Mutating a minibinder against a RelE/ParE family toxin

Target sequence: MVYAVFATENLKKELSKLSQQTQTKITKIFLQLKENPYVGDSLKYKFFREKRIKEKRLYYLIYENLSAVLVVAIGGKKTQQKTINHIIYYLSEYKKYMENLFKK

Starting binder sequence: SQEEKEERLERVIKRLEERGELTVENVLKAAYELGLYKPIEPEPGMSEIEYLRRNFVKLQSSMSKYAFLLPPPPNQ

Co-folded model of the target and the binder:
């Protein structure tokens, strides 16, 4: 099963600030997510996962009904709980956005 | 060139987002017009969502850059 992988604009901005070595590692993780998005550790929900990259954590949402993944944030350990809480607060908005992407 | 086509697609995606028309279907239509991929053949019983998803995955696989991820609205 191959998933379509999407990212938020804010994530793309954060990625551009990272070293080229780190960006290369994140690109490889995107390829992993296309093949199996369940490789990351589940957080509060099975569809809400994190994948560690050195001192950073990549946060993403799995939309199984769309066979799609939305990568929403990257951050360090110090900001982990704040990032998790923020993503959970906006879950309904992320879902609506993903559903709208697949509308005619 | 392939790189030029990909850059044109990125500009189209930005315009689609500005107009509130950013959908997988509209991205795929633009990508087809630019010669970036060929659509798969529809299969009997294949849903529209599955058709769009399979074509989008095909487009992503044909791009030279891994970063062909679509931006969501800024407040997300």
């Amino acid at each position: 099963m191959v998933y379509a992988v999407f990212a938020t604009e804010n994530l793309k901005k954060e990625l551009s600030k990272l070293s080229q070595q780190t960006q290369t590692k994140i690109t490889k993780i995107f390829l992993q997510l296309k093949e199996n998005p369940y490789v990351g550790d589940s957080l509060k929900y099975k569809f809400f996962r994190e994948k560690r990259i050195k001192e950073k954590r990549l946060y993403y949402l799995i939309y199984e009904n769309l066979s799609a993944v939305l990568v929403v944030a990257i951050g360090g350990k110090k900001t982990q709980q704040k990032t998790i809480n923020h993503i959970i607060y906006y879950l309904s908005e992320y879902k609506k956005y993903m559903e709208n992407l697949f509308k005619k | 060139s392939q790189e030029e086509k990909e850059e044109r697609l990125e500009r189209v995606i930005k315009r689609l987002e500005e107009r509130g028309e950013l959908t997988v279907e509209n991205v795929l239509k633009a990508a087809y017009e630019l010669g970036l991929y060929k659509p798969i053949e529809p299969e009997p019983g294949m849903s529209e969502i599955e058709y769009l998803r399979r074509n989008f995955v095909k487009l992503q696989s044909s791009m030279s850059k891994y970063a062909f991820l679509l931006p969501p609205p800024p407040n997300q």

The target is a type II toxin-antitoxin system RelE/ParE family toxin from the DPANN group. The 76-residue binder meets it along a strand running through target Ala4 to Ala7, and on helices carrying target Thr27, Tyr94, Tyr97 and Leu101. Nothing here was measured: structures and binding effects are all computational predictions. Each mutant is built on, and compared with, the baseline, meaning the leading design at that point. All mutations are in the binder.

1. Binder Leu22, in a loop, grazes target Tyr97 and Leu101, while Gln60, in helix 3, hydrogen-bonds to the backbone of target Val5. What does Leu22Phe + Gln60Arg do? Prediction: computed binding goes down sharply, and the starting design stays the baseline. The mutant cannot be placed reliably on the target, so there are no contacts to show which mutation is responsible.

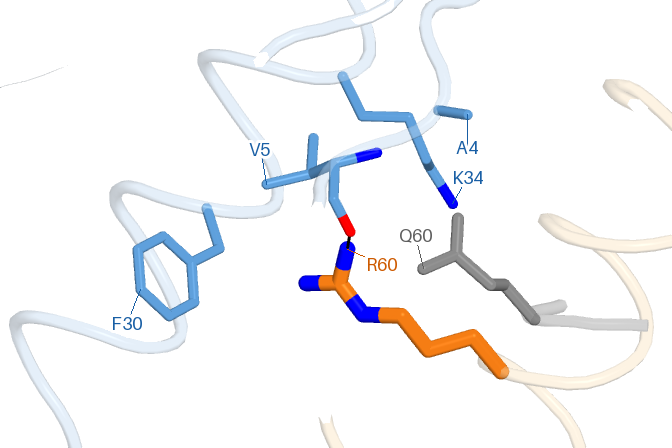
Gln60Arg near target Ala4, Val5, Phe30 and Lys34, with the old side chain gray, the new one orange and target residues blue. Dashes in these pictures mark polar contacts in a single prediction; only those that persist from model to model count as bonds in the text.

2. Leu69, on the binder's strand, rests against target Ala7, and loop residue Pro72 just reaches target Thr8 and Glu9. How does Leu69Phe + Pro72Met fare? Prediction: computed binding goes up, and this becomes the baseline. Phe69 touches target Lys12 as well as Ala7, and Met72 nestles among target Thr8, Leu70, Tyr94 and Tyr97. The larger side chains probably bury more nonpolar surface, though their shares cannot be separated.

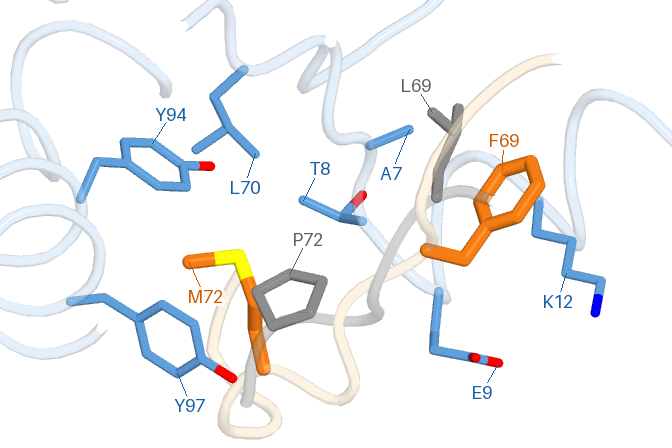
Leu69Phe + Pro72Met with target Ala7, Thr8, Lys12, Leu70, Tyr94 and Tyr97.

3. From helix 3, binder Phe56 leans on target Ala4 and Phe6. What follows from Phe56Ile? Prediction: computed binding goes up, and Ile56 is carried forward. Ile56 only brushes those two residues, so its own contacts do not explain the gain. Binder Ala67 now meets target Val5 while Pro73 leaves target Tyr97, which suggests that the smaller side chain lets the binder settle differently.

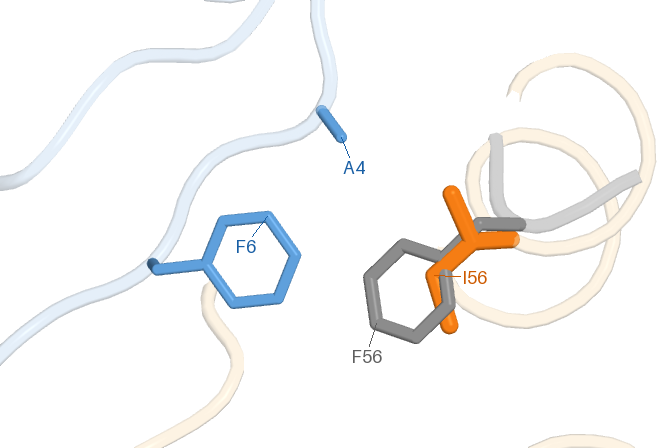
Phe56Ile beside target Ala4 and Phe6.

4. Glu10, in binder helix 1, forms a salt bridge with target Lys12. What is the effect of Glu10Leu? Prediction: computed binding goes down, so Glu10 stays. Leucine finds no lasting partner, and binder Ala67 and Phe68 both lose contacts with target Val5. Removing the charge pair likely loosens the hold along the strand.

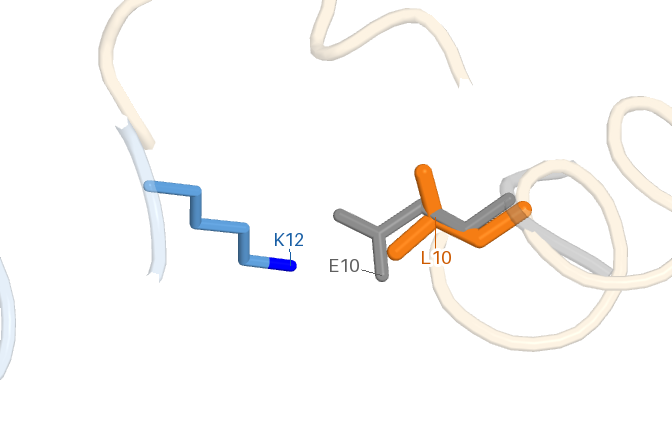
Glu10Leu next to target Lys12.

5. Binder Glu25, in helix 2, skims target Lys104. Phe68, on the binder's strand, makes backbone hydrogen bonds with target Val5 and Ala7 and lies against Phe6. Where does Glu25Arg + Phe68Tyr lead? Prediction: computed binding goes down, and neither mutation is kept. Arg25 touches target Lys104, while Tyr68 rests on target Val5 without the backbone bonds. The disturbed strand pairing is a plausible cause, though the neighboring positive charges may contribute.

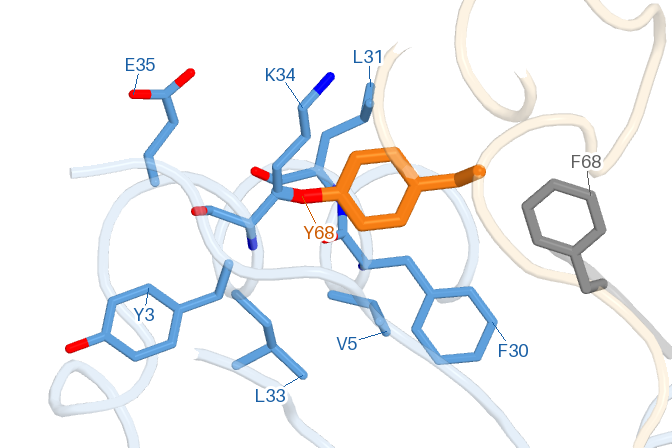
Phe68Tyr, with the old binder overlaid on the new pose, near target Tyr3, Val5, Phe30 and Lys34.

6. Binder Leu22 lightly touches target Tyr97 and Leu101, and Glu48, in helix 3, sits against target Lys104. What happens with Leu22Ser + Glu48Ser? Prediction: computed binding goes down steeply, leaving the baseline as it is. Ser22 grazes only target Leu101, and Ser48 still meets target Lys104. These small contact changes hardly explain the drop, although lost nonpolar bulk or lost negative charge could matter.

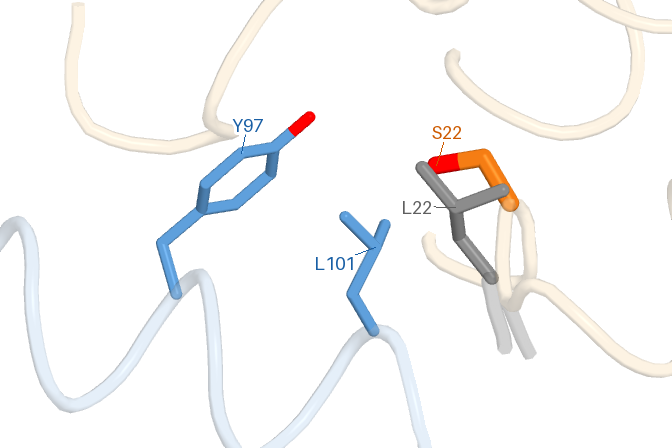
Leu22Ser beside target Tyr97 and Leu101.

7. Binder loop residue Tyr66 covers target Thr27, Phe30 and Leu31, and Pro71 brushes target Glu9 and Tyr97. How does Tyr66Lys + Pro71Ile compare? Prediction: computed binding goes down by a wide margin, and the pair is discarded. Lys66 merely skims target Lys34, Ile71 leans on target Glu9, and binder Phe68 loses its contacts with target Val5 and Phe6. Giving up the aromatic cover and the rigid proline may unsettle both ends of the binder's strand.

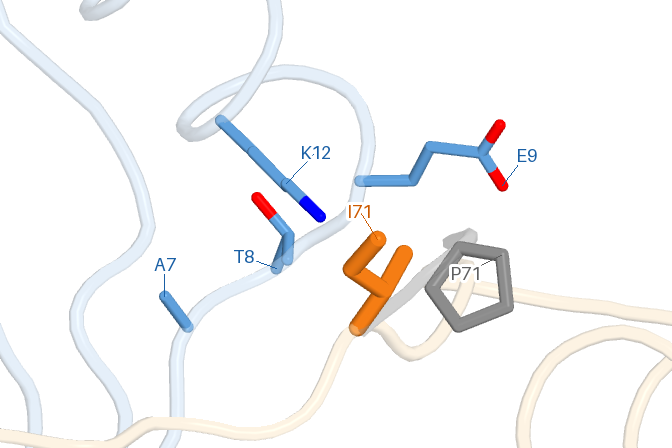
Pro71Ile, with the old binder overlaid on the new pose, near target Ala7, Thr8, Glu9 and Lys12.

8. Binder Gln60 bonds to the backbone of target Val5 and touches Lys34, while Asn75, in the binder's tail, lies on target Tyr90. What comes of Gln60Gly + Asn75Gln? Prediction: there is a large move down in computed binding, and the baseline holds. Gly60 has only slight contact with target Lys34, as does Gln75 with target Asn10. Binder Glu10 loses its salt bridge, and Tyr66 leaves target Thr27 and Phe30. Glycine cannot supply the side-chain hydrogen bond and tends to weaken helices, so it may be the costlier mutation.

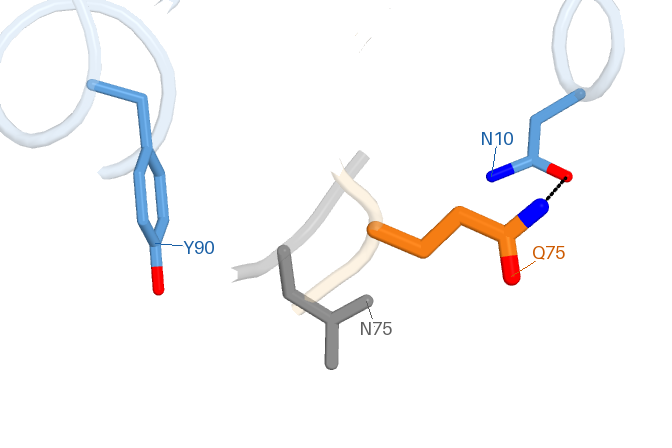
Asn75Gln with target Asn10 and Tyr90.

9. Binder Leu22 still sits at the edge of target Tyr97 and Leu101. What does Leu22Phe do alone? Prediction: computed binding goes far down, and leucine stays. Phe22 presses on target Leu101, but binder Glu10 loses its salt bridge and Arg53 its hydrogen bond to target Val2. The ring may fit poorly and shift the binder. It could also account for the first mutant's result, which leaves Arg60 unjudged.

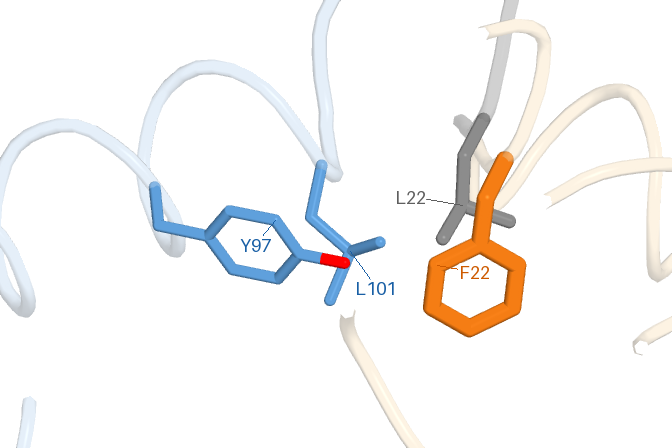
Leu22Phe against target Tyr97 and Leu101.

10. Binder Phe68 and Leu70 pair their backbones with target Val5, Ala7 and Glu9. Both touch target Phe6, and binder Leu70 also reaches target Tyr97 and Leu101. What results from Phe68Ile + Leu70Glu? Prediction: computed binding goes down heavily, so both are dropped. Ile68 has no stable contact, Glu70 only grazes target Glu9, Lys12 and Tyr97, and the backbone pairing at both positions is gone. A charge probably suits this nonpolar patch badly, though Ile68 may share the blame.

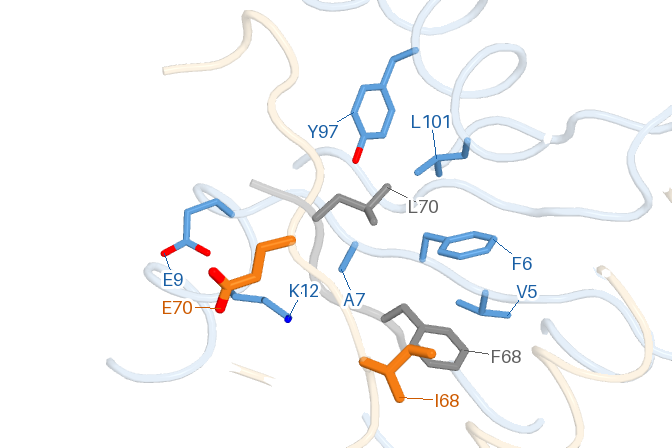
Phe68Ile + Leu70Glu with target Val5, Phe6, Ala7, Glu9, Tyr97 and Leu101.

11. The side chain of binder Leu70 contacts target Phe6, Tyr97 and Leu101. How does Leu70Phe perform? Prediction: computed binding goes down, and leucine is retained. Phe70 keeps the backbone bonds and touches target Phe6 and Leu101, but no longer Tyr97, which instead bonds to the backbone of binder Pro71. Shape seems to matter here as well as hydrophobicity.

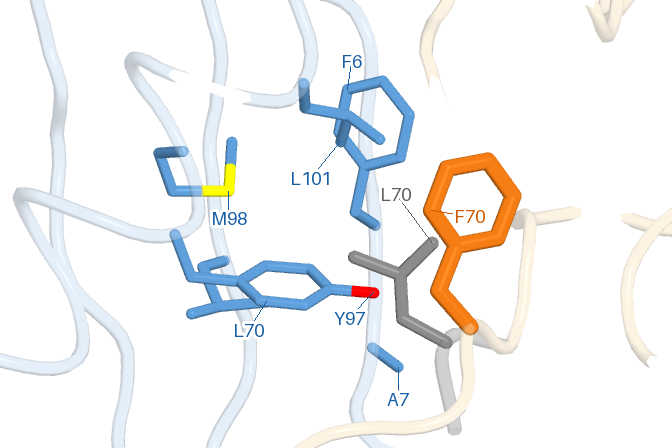
Leu70Phe among target Phe6, Tyr97, Met98 and Leu101.

12. Binder Glu25 makes only glancing contact with target Lys104. What about Glu25Pro? Prediction: computed binding is about level, and the baseline stands. Pro25 rests against target Lys103 and Lys104, while binder Leu70 loses touch with target Leu101. These changes may offset each other, or simply matter little.

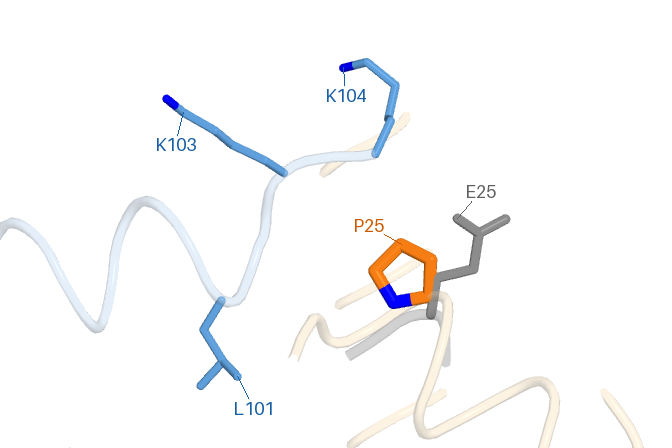
Glu25Pro near target Leu101, Lys103 and Lys104.

13. Binder Gln60 bonds to target Val5 and touches Lys34, and Phe68 pairs with the target strand while lying on target Phe6. What is the outcome of Gln60Glu + Phe68Leu? Prediction: computed binding goes up substantially, giving a new baseline. Glu60 keeps the hydrogen bond, rests on target Ala4 and Val5, and forms a salt bridge with target Lys34. Leu68 preserves the old contacts, and binder Tyr66 gains a backbone hydrogen bond to target Lys34 while leaving Phe30. The charge pair is an appealing explanation, but neither mutation is tested alone.

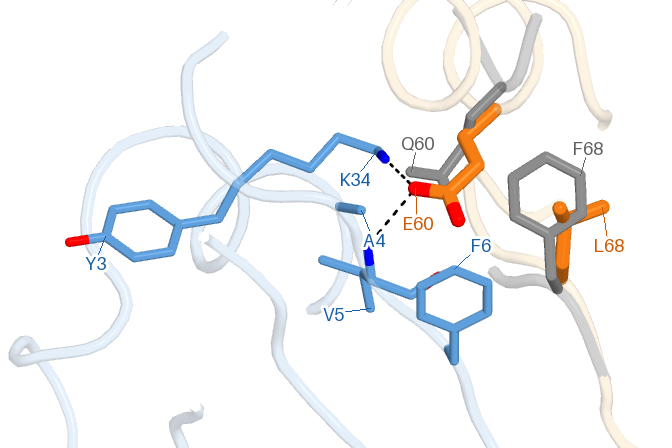
Gln60Glu + Phe68Leu with target Ala4, Val5, Phe6 and Lys34.

14. Binder Glu25 remains just within reach of target Lys104. What does Glu25Thr bring? Prediction: computed binding is essentially unchanged, and the mutation is not adopted. Thr25 has no persistent contact, and binder Glu48 loses its salt bridge to target Lys104. This end of the target appears to contribute little.

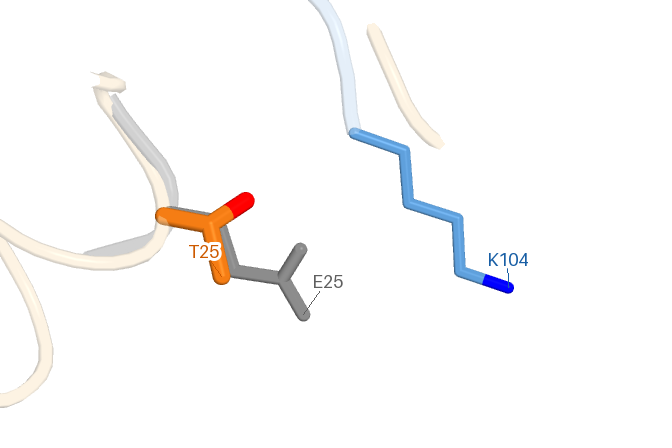
Glu25Thr near target Lys104.

15. Binder Glu60 engages target Ala4, Val5 and Lys34, while Met72 sits among target Thr8, Leu70, Tyr94 and Tyr97. How does Glu60Tyr + Met72Leu turn out? Prediction: computed binding goes a long way down, and the baseline is kept. Tyr60 still bonds to target Val5 but cannot form the salt bridge, and binder Tyr66 also loses its bond to target Lys34. The shorter Leu72 misses target Leu70. Either loss, or both, could be responsible.

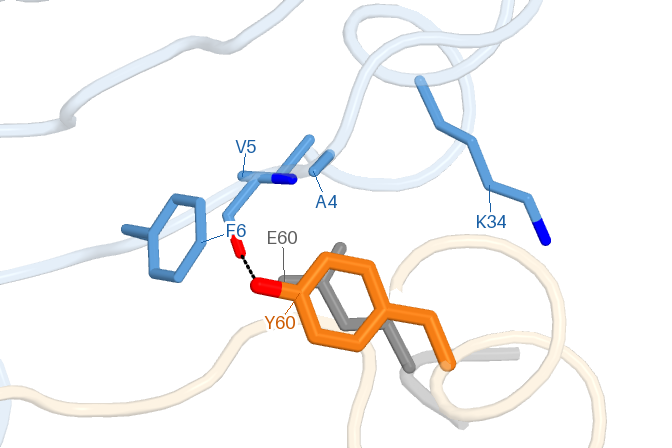
Glu60Tyr with target Ala4, Val5, Phe6 and Lys34.

16. Binder Glu48 forms a salt bridge with target Lys104. What does Glu48Asp do? Prediction: computed binding holds roughly steady, so Glu48 stays. Asp48 keeps the bridge and lies against the lysine, and binder Arg53 picks up target Met1. The flexible lysine can probably accommodate either acid.

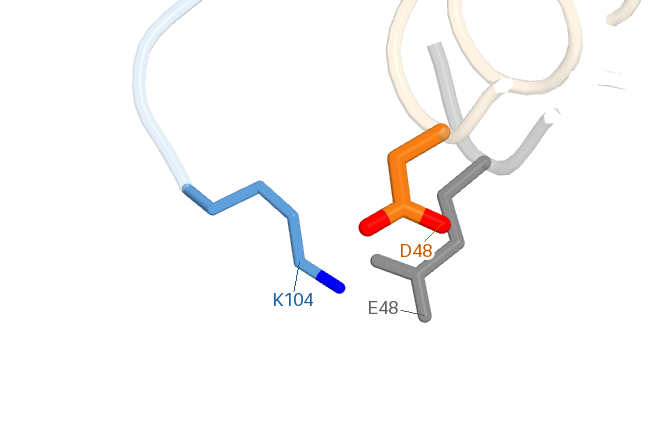
Glu48Asp beside target Lys104.

The best design overall is mutant 13, carrying Phe56Ile + Gln60Glu + Phe68Leu + Leu69Phe + Pro72Met. Its computed binding is far above that of the starting design, and its interface is predicted with confidence.

Final binder sequence: SQEEKEERLERVIKRLEERGELTVENVLKAAYELGLYKPIEPEPGMSEIEYLRRNIVKLESSMSKYALFLPMPPNQ

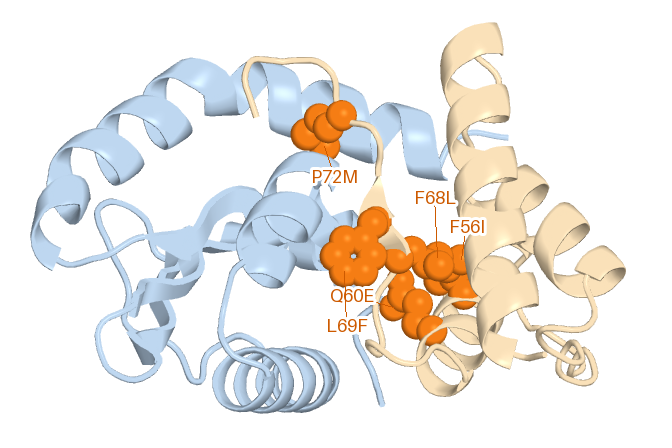
The final complex, with the target pale blue, the binder pale orange and side chains that differ from the start as orange spheres.

What does this target want? The predictions favor a binder strand whose positions 68 and 70 pair with the backbone of target Val5, Ala7 and Glu9. Leucine serves at both, touching target Phe6 and, from position 70, Tyr97 and Leu101. The favored design flanks this core with Tyr66 on target Thr27 and Leu31, Phe69 on target Ala7 and Lys12, and a long nonpolar Met72 reaching target Leu70, Tyr94 and Tyr97. Acids at binder positions 10 and 60 complement target Lys12 and Lys34. The evidence for positions 60, 66, 68, 69 and 72 comes only from paired mutations.

The predictions also favor aliphatic side chains over phenylalanine at binder positions 22, 56 and 70. They argue against removing the acid at 10, putting a charge at 70, or disturbing the strand pairing. Near target Lys104 they are more permissive: binder position 25 tolerates proline or threonine, and 48 takes either acid.